A binder to this site on the glycine cleavage system H protein from Bacteroidota had to cover exposed nonpolar side chains while accommodating the acids, lysines and polar loop backbone among them. Burying the former is generally favorable, whereas the latter need partners to replace the water they lose.

Target sequence: MELPKDLHYFKEHTWVRIENKTATVGITAFAQKELGEIVYVDLPNVNHNFKQDEVFGSVEAIKTVSDLFMPLSGKIIETNEQLLKEPTLVNSNPFDNGWMVKIEIEDLRETENLLTAEQYAQLNN

Starting binder, a helical miniprotein of 74 residues: SGEEAARRERNRLKREGLEKLMALRAAPYVEYREKLARYEREGRSEEEIAEVRRKIAKFIRSYARTKRKKEAAQ

Modelled complex:
């Protein structure tokens, strides 16, 4: 599985695409493969705030559930409503169309707590 | 309004997704319950039985959470 090098990663298997003071968040190809076919993605309402490492939602598969952990503190500004119609986008396209939330970043200094693709890959060997 | 219509559609899609999830999980839940009964009849170890019970408990917690989310989407 290829890990995009332009993304940051979090120990709890979320990825982050940072663009100025906003970020797009999803789960890695490793995480979705471990879950199997995803049936429902539970995401928070916009304008809710979450801290780094706080649970902000869940991914519901047929035989298991996985919590979603926020990789950077921030306020939800958008959710991927396509996942309401096609939750399997998380399985087929985790790093692009399978994105989950966009946030307004509260503290860019927290990026020093994120992992590079290489660092994340080492944790999952 | 357009915003109200969008909110109603989101809630409808949420209810449909959660109903599908609950329906799909019925068979796996029954399978684990049957496995527990079989392990108890066979006299399997306490560790083996406890593992199956933990999986059943996880299903029960997930089901309860899913049901609450579905009700909240109405």

All structures and effects on binding came from a structure prediction model and its assessment of the interface, not from measurement.

The binder's first helix ran from the target's helical E81, L84 and K85, across strand residues V39, Y40 and E60, to the loop at I62 and K63. Its second helix met that loop and the nearby strands, including target D42. Each trial modified the incumbent, the best design up to that point.

## Trial 1: R10E

R10E, in the first helix, was predicted to be strongly deleterious. The arginine had rested against target E81 and L84, forming a salt bridge with E81. The variant could not be placed reliably, plausibly because two acids would now face each other.

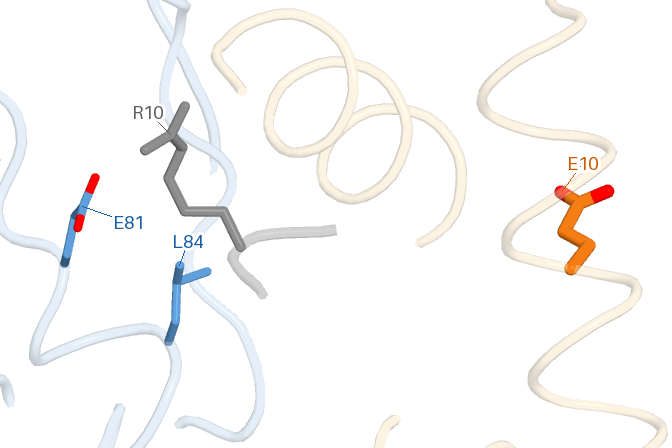
R10E overlaid on the incumbent's pose, with the old side chain gray, the new one orange, and target E81 and L84 blue. In every panel, a dashed line is a polar contact in that particular model; only those that persist from model to model count as bonds in the text.

## Trial 2: R25F

R25F ranked far lower than the incumbent. From the first helix, R25 had paired with target E60, leaned on I62 and hydrogen-bonded to the backbone of A61, I62 and T64. A phenyl ring can supply none of those polar interactions, and no dependable pose emerged.

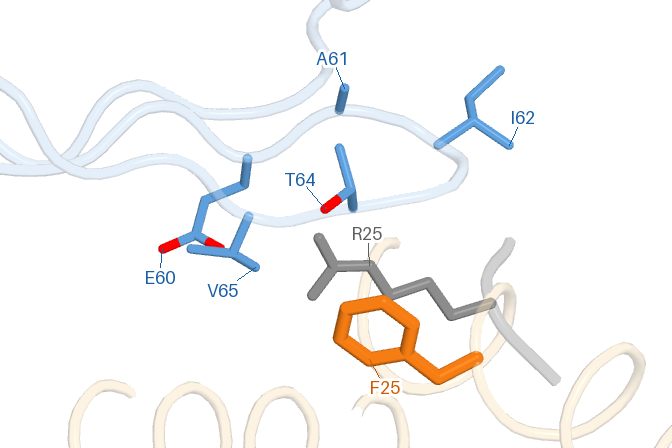
R25F beside target E60, A61, I62, T64 and V65.

## Trial 3: G17W

The calculation disfavored G17W. This first-helix glycine had only grazed target V39 and Y40. With tryptophan the binder's placement became uncertain, suggesting too little room for an indole ring.

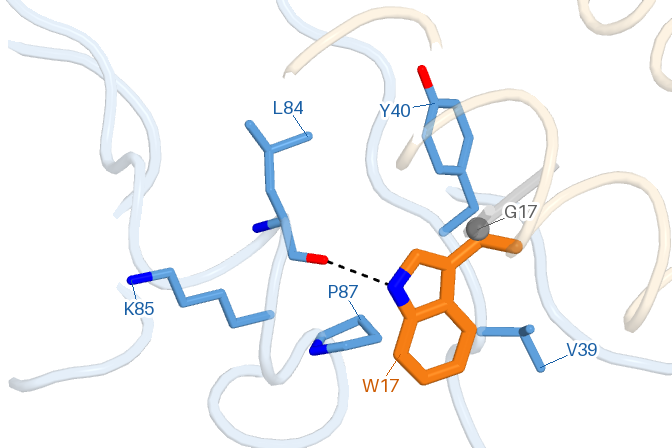
G17W with target V39, Y40, L84, K85 and P87.

## Trial 4: R25E

With R25E, the modelled interaction got much weaker. No reliable pose was available, but glutamate would be expected to repel target E60, the arginine's partner, and could not donate hydrogen bonds to the loop's carbonyls.

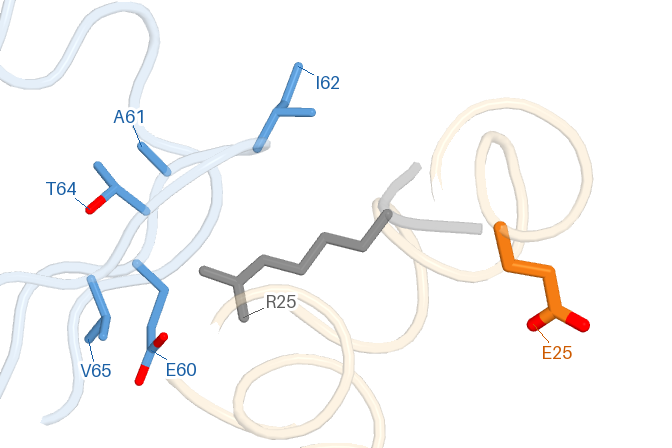
R25E overlaid on the incumbent's pose near target E60, A61, I62, T64 and V65.

## Trial 5: R25L

R25L was far inferior by the score. Leucine might have replaced the arginine's nonpolar contact with target I62, yet the complex was poorly defined. Since aromatic, acidic and aliphatic replacements fared alike, the likely common cause was loss of the arginine's charge and hydrogen bonds.

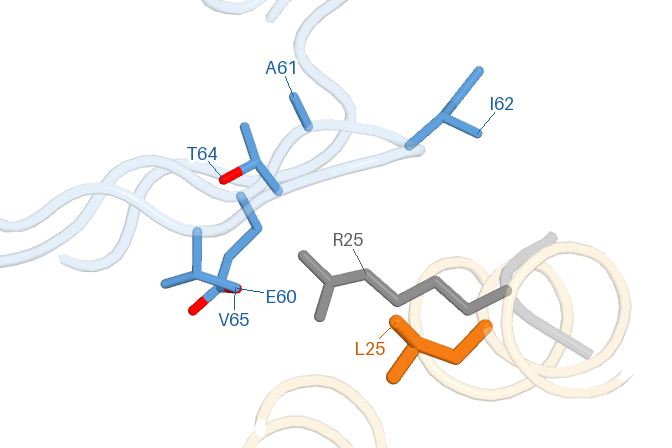
R25L with target E60, A61, I62, T64 and V65.

## Trial 6: G17N

G17N was predicted to be neutral and was not retained. The asparagine gained a hydrogen bond to the backbone of target L84, and binder T66 gained one to target E60. Meanwhile, binder R25, P28 and R65 lost their respective contacts with target T64, K63 and E60. Position 17 evidently had room for a modest side chain, and the gains and losses may have cancelled.

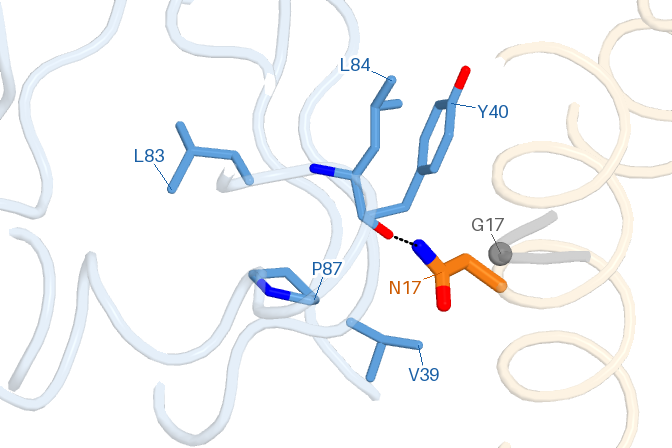
G17N among target V39, Y40, L83, L84 and P87.

## Trial 7: L18R

L18R was heavily disfavored by the calculation. The first-helix leucine had lain against target Y40, and the variant had no trustworthy pose. Partly burying a charge at this nonpolar contact may have been too costly.

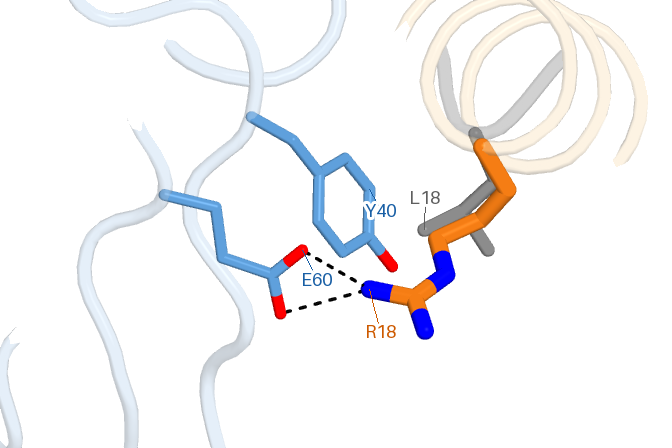
L18R near target Y40 and E60.

## Trial 8: K58M

K58M, in the second helix, ranked far higher and became the incumbent. The lysine had hydrogen-bonded to target T64, whereas methionine only brushed K63, T64 and V65. Nearby, binder K55 now lay against target K63 and hydrogen-bonded to its backbone. Removing a positive charge near that target lysine may have let the helix settle against the loop.

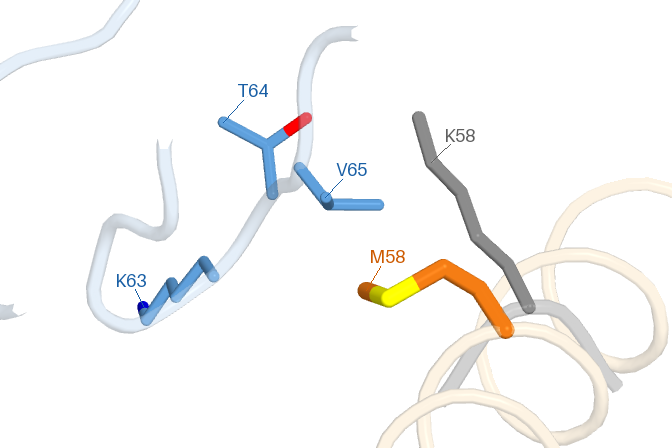
K58M beside target K63, T64 and V65.

## Trial 9: L18W/R25Q

L18W/R25Q made the modelled interaction much weaker. Tryptophan kept the contact with target Y40 and also reached D42 and E60. Glutamine held on to target I62 but lost the E60 salt bridge and the backbone bonds to A61 and T64. The binder shifted, and its K55 left target K63. Earlier results made R25Q the likelier cause, although neither substitution was tested alone.

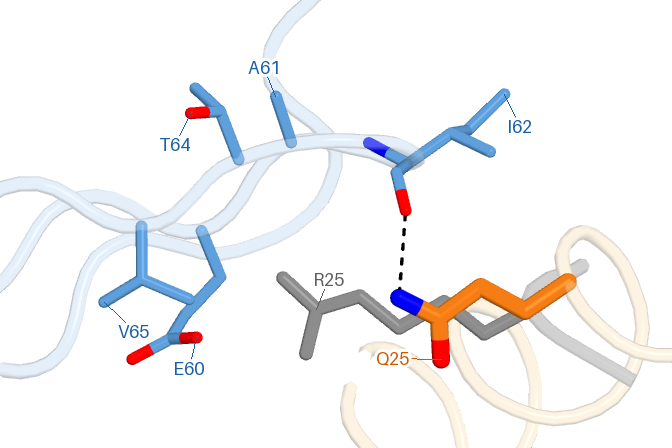
R25Q with target E60, A61, I62, T64 and V65.

## Trial 10: R53K/M58K

R53K/M58K was inferior by the score. Position 53, in the second helix, had no persistent target contact with either side chain. The restored K58 only skimmed target V65, and binder K55 lost its hold on target K63. This was consistent with undoing the benefit of trial 8, though R53K could have contributed.

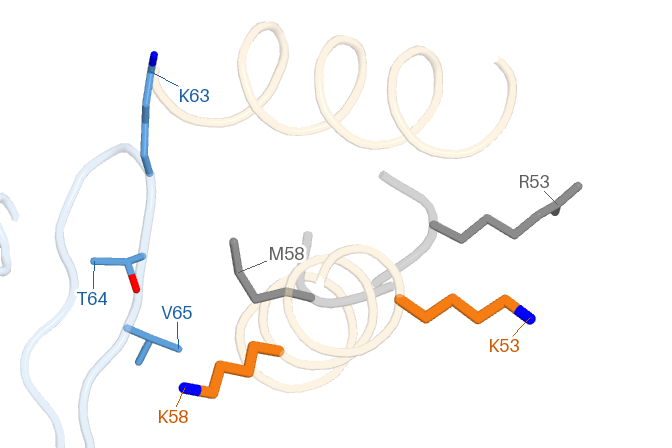
R53K/M58K, with target K63, T64 and V65.

## Trial 11: L13W/R25Y

L13W/R25Y was predicted to be highly deleterious. In the first helix, L13 had covered target L84 and K85. The variant could not be positioned with confidence; losing the R25 network could explain that by itself, so the effect of tryptophan remained unknown.

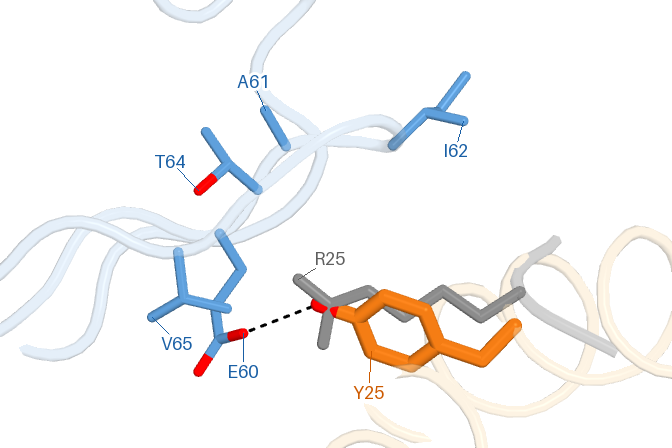
R25Y near target E60, A61, I62, T64 and V65.

## Trial 12: K14V/M58V

K14V/M58V ranked far lower. Binder K14 had made only glancing contact with target Y40, N45 and L84, as had M58 around target T64, and the variant's pose was unresolved. Such light contacts did not explain the size of the drop. Valine's short reach and poor helix propensity may have mattered at either position.

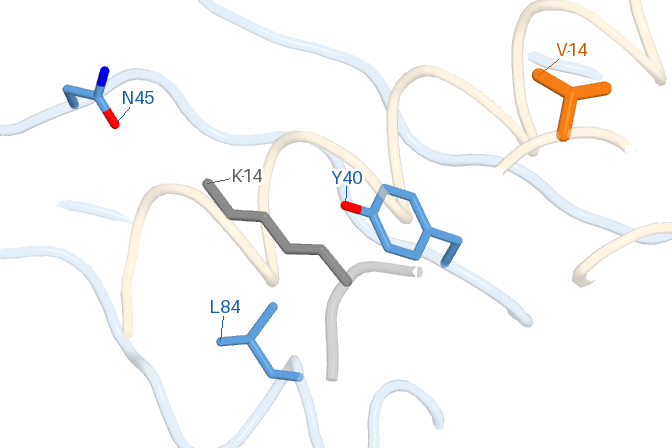
K14V overlaid on the incumbent's pose beside target Y40, N45 and L84.

## Trial 13: P28N/A64D

The calculation favored P28N/A64D, and both substitutions were carried forward. P28, in the first helix, had rested on target K63, while N28 lightly touched I62 and K63. Binder position 64, in the second helix, made no lasting contact before or after.

Elsewhere, binder E31 gained a salt bridge to target K63, binder M58 settled against target T64, and binder L21 moved from target V39 to Y40. Binder R25 and K55 lost nonpolar contacts with the loop. Removing a proline may have relaxed the helix, but neither substitution was isolated.

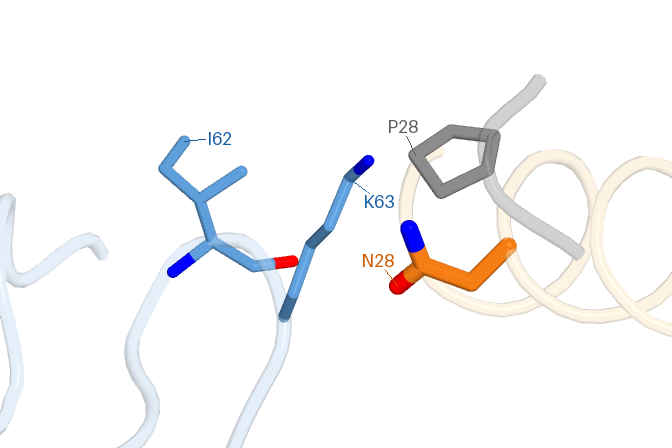
P28N beside target I62 and K63.

## Trial 14: K35L

K35L left the ranking essentially unchanged, and the incumbent stood. Neither lysine nor leucine at this first-helix position engaged the target consistently.

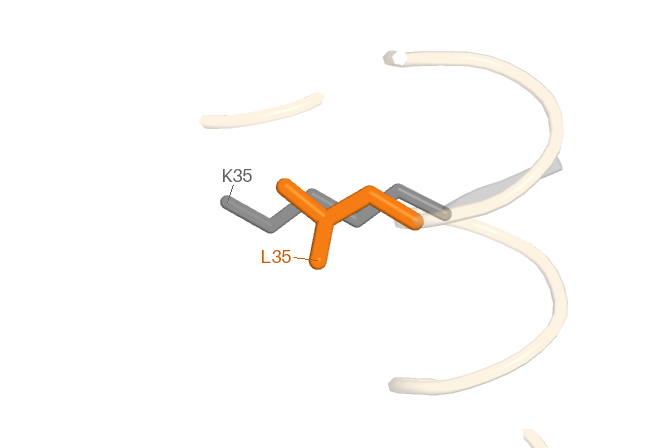
K35L, with no target residue close enough to be drawn.

## Trial 15: L24W/E31K

With L24W/E31K, the modelled interaction got far weaker. L24, in the first helix, had spanned target V39 and I62, but tryptophan kept only V39. K31 gave up the salt bridge to target K63 and found no new partner. Either loss, or both, could have been responsible.

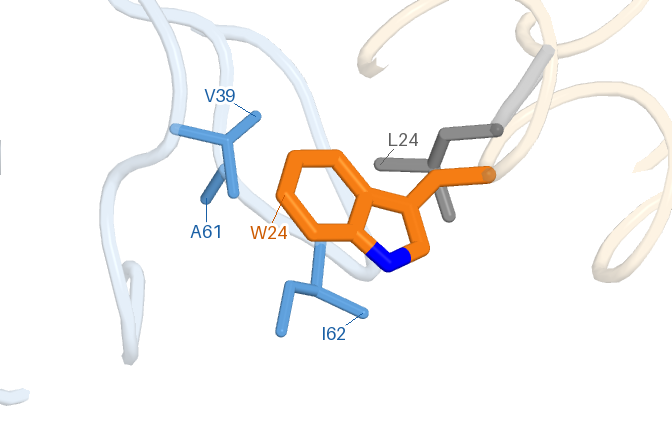
L24W with target V39, A61 and I62.

## Trial 16: L18F/E31R

L18F/E31R was predicted to be deleterious. Phenylalanine preserved the contact with target Y40, and binder K14 gained one with target L84, but R31 lost the pairing with target K63. As in trial 15, charge reversal was a reasonable suspect, though it was never tested separately.

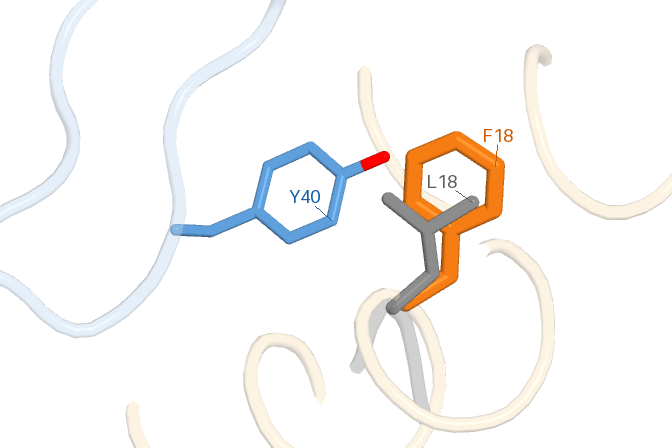
L18F beside target Y40.

## Trial 17: T66A/K69L

T66A/K69L, in the second helix, was superior by the score and was kept. Position 66 had no stable target contact in either form. K69 had formed a salt bridge with target D42, which leucine merely grazed. Binder R65 switched its salt bridge from target E60 to D42, and binder K14 came against target L84. Less crowding of positive charges or alanine's preference for helices might explain the gain, but their contributions could not be separated.

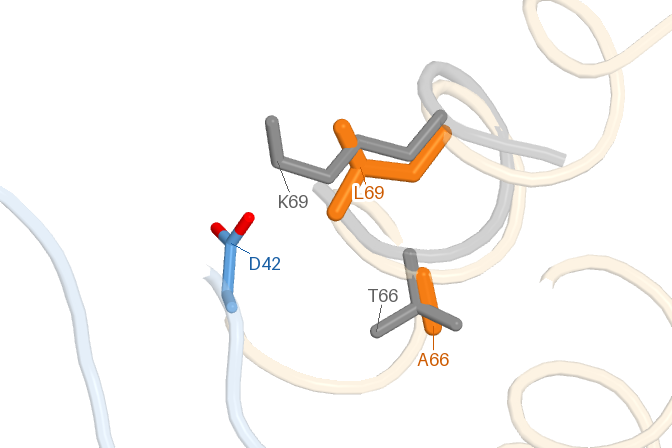
T66A/K69L, with target D42.

## The resulting design and the target's preferences

The best design carried P28N/K58M/A64D/T66A/K69L. It ranked far higher than the start, and its interface was predicted with confidence.

Final sequence: SGEEAARRERNRLKREGLEKLMALRAANYVEYREKLARYEREGRSEEEIAEVRRKIAMFIRSYDRAKRLKEAAQ

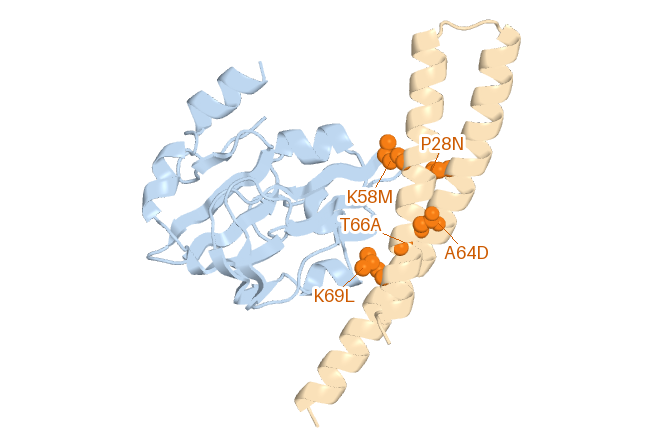
The final complex, with the target pale blue, the binder pale orange and side chains that differ from the start as orange spheres.

The predictions favored an arginine at binder position 25, pairing with target E60 and bonding to the backbone of A61, I62 and T64. Every variant lacking it ranked far lower. The binder's other salt bridges ran from R10 to target E81, from E31 to target K63 and from R65 to target D42.

Between these charges, the favored design used leucines: binder L13 on target L84 and K85, binder L18 and L21 on target Y40, and binder L24 on target V39 and I62. Methionine was much preferred to lysine at position 58, where it ended up against target T64 and V65. Binder Y32 and F59 lay against target K63, while binder N28 and K55 hydrogen-bonded to the loop backbone and binder S62 to target E60.

The calculations argued against an acid at binder position 10, tryptophan at 17 and arginine at 18. They also cautioned against a positive charge at 31, tryptophan at 24 and valine at 14 or 58, although that evidence came only from paired substitutions.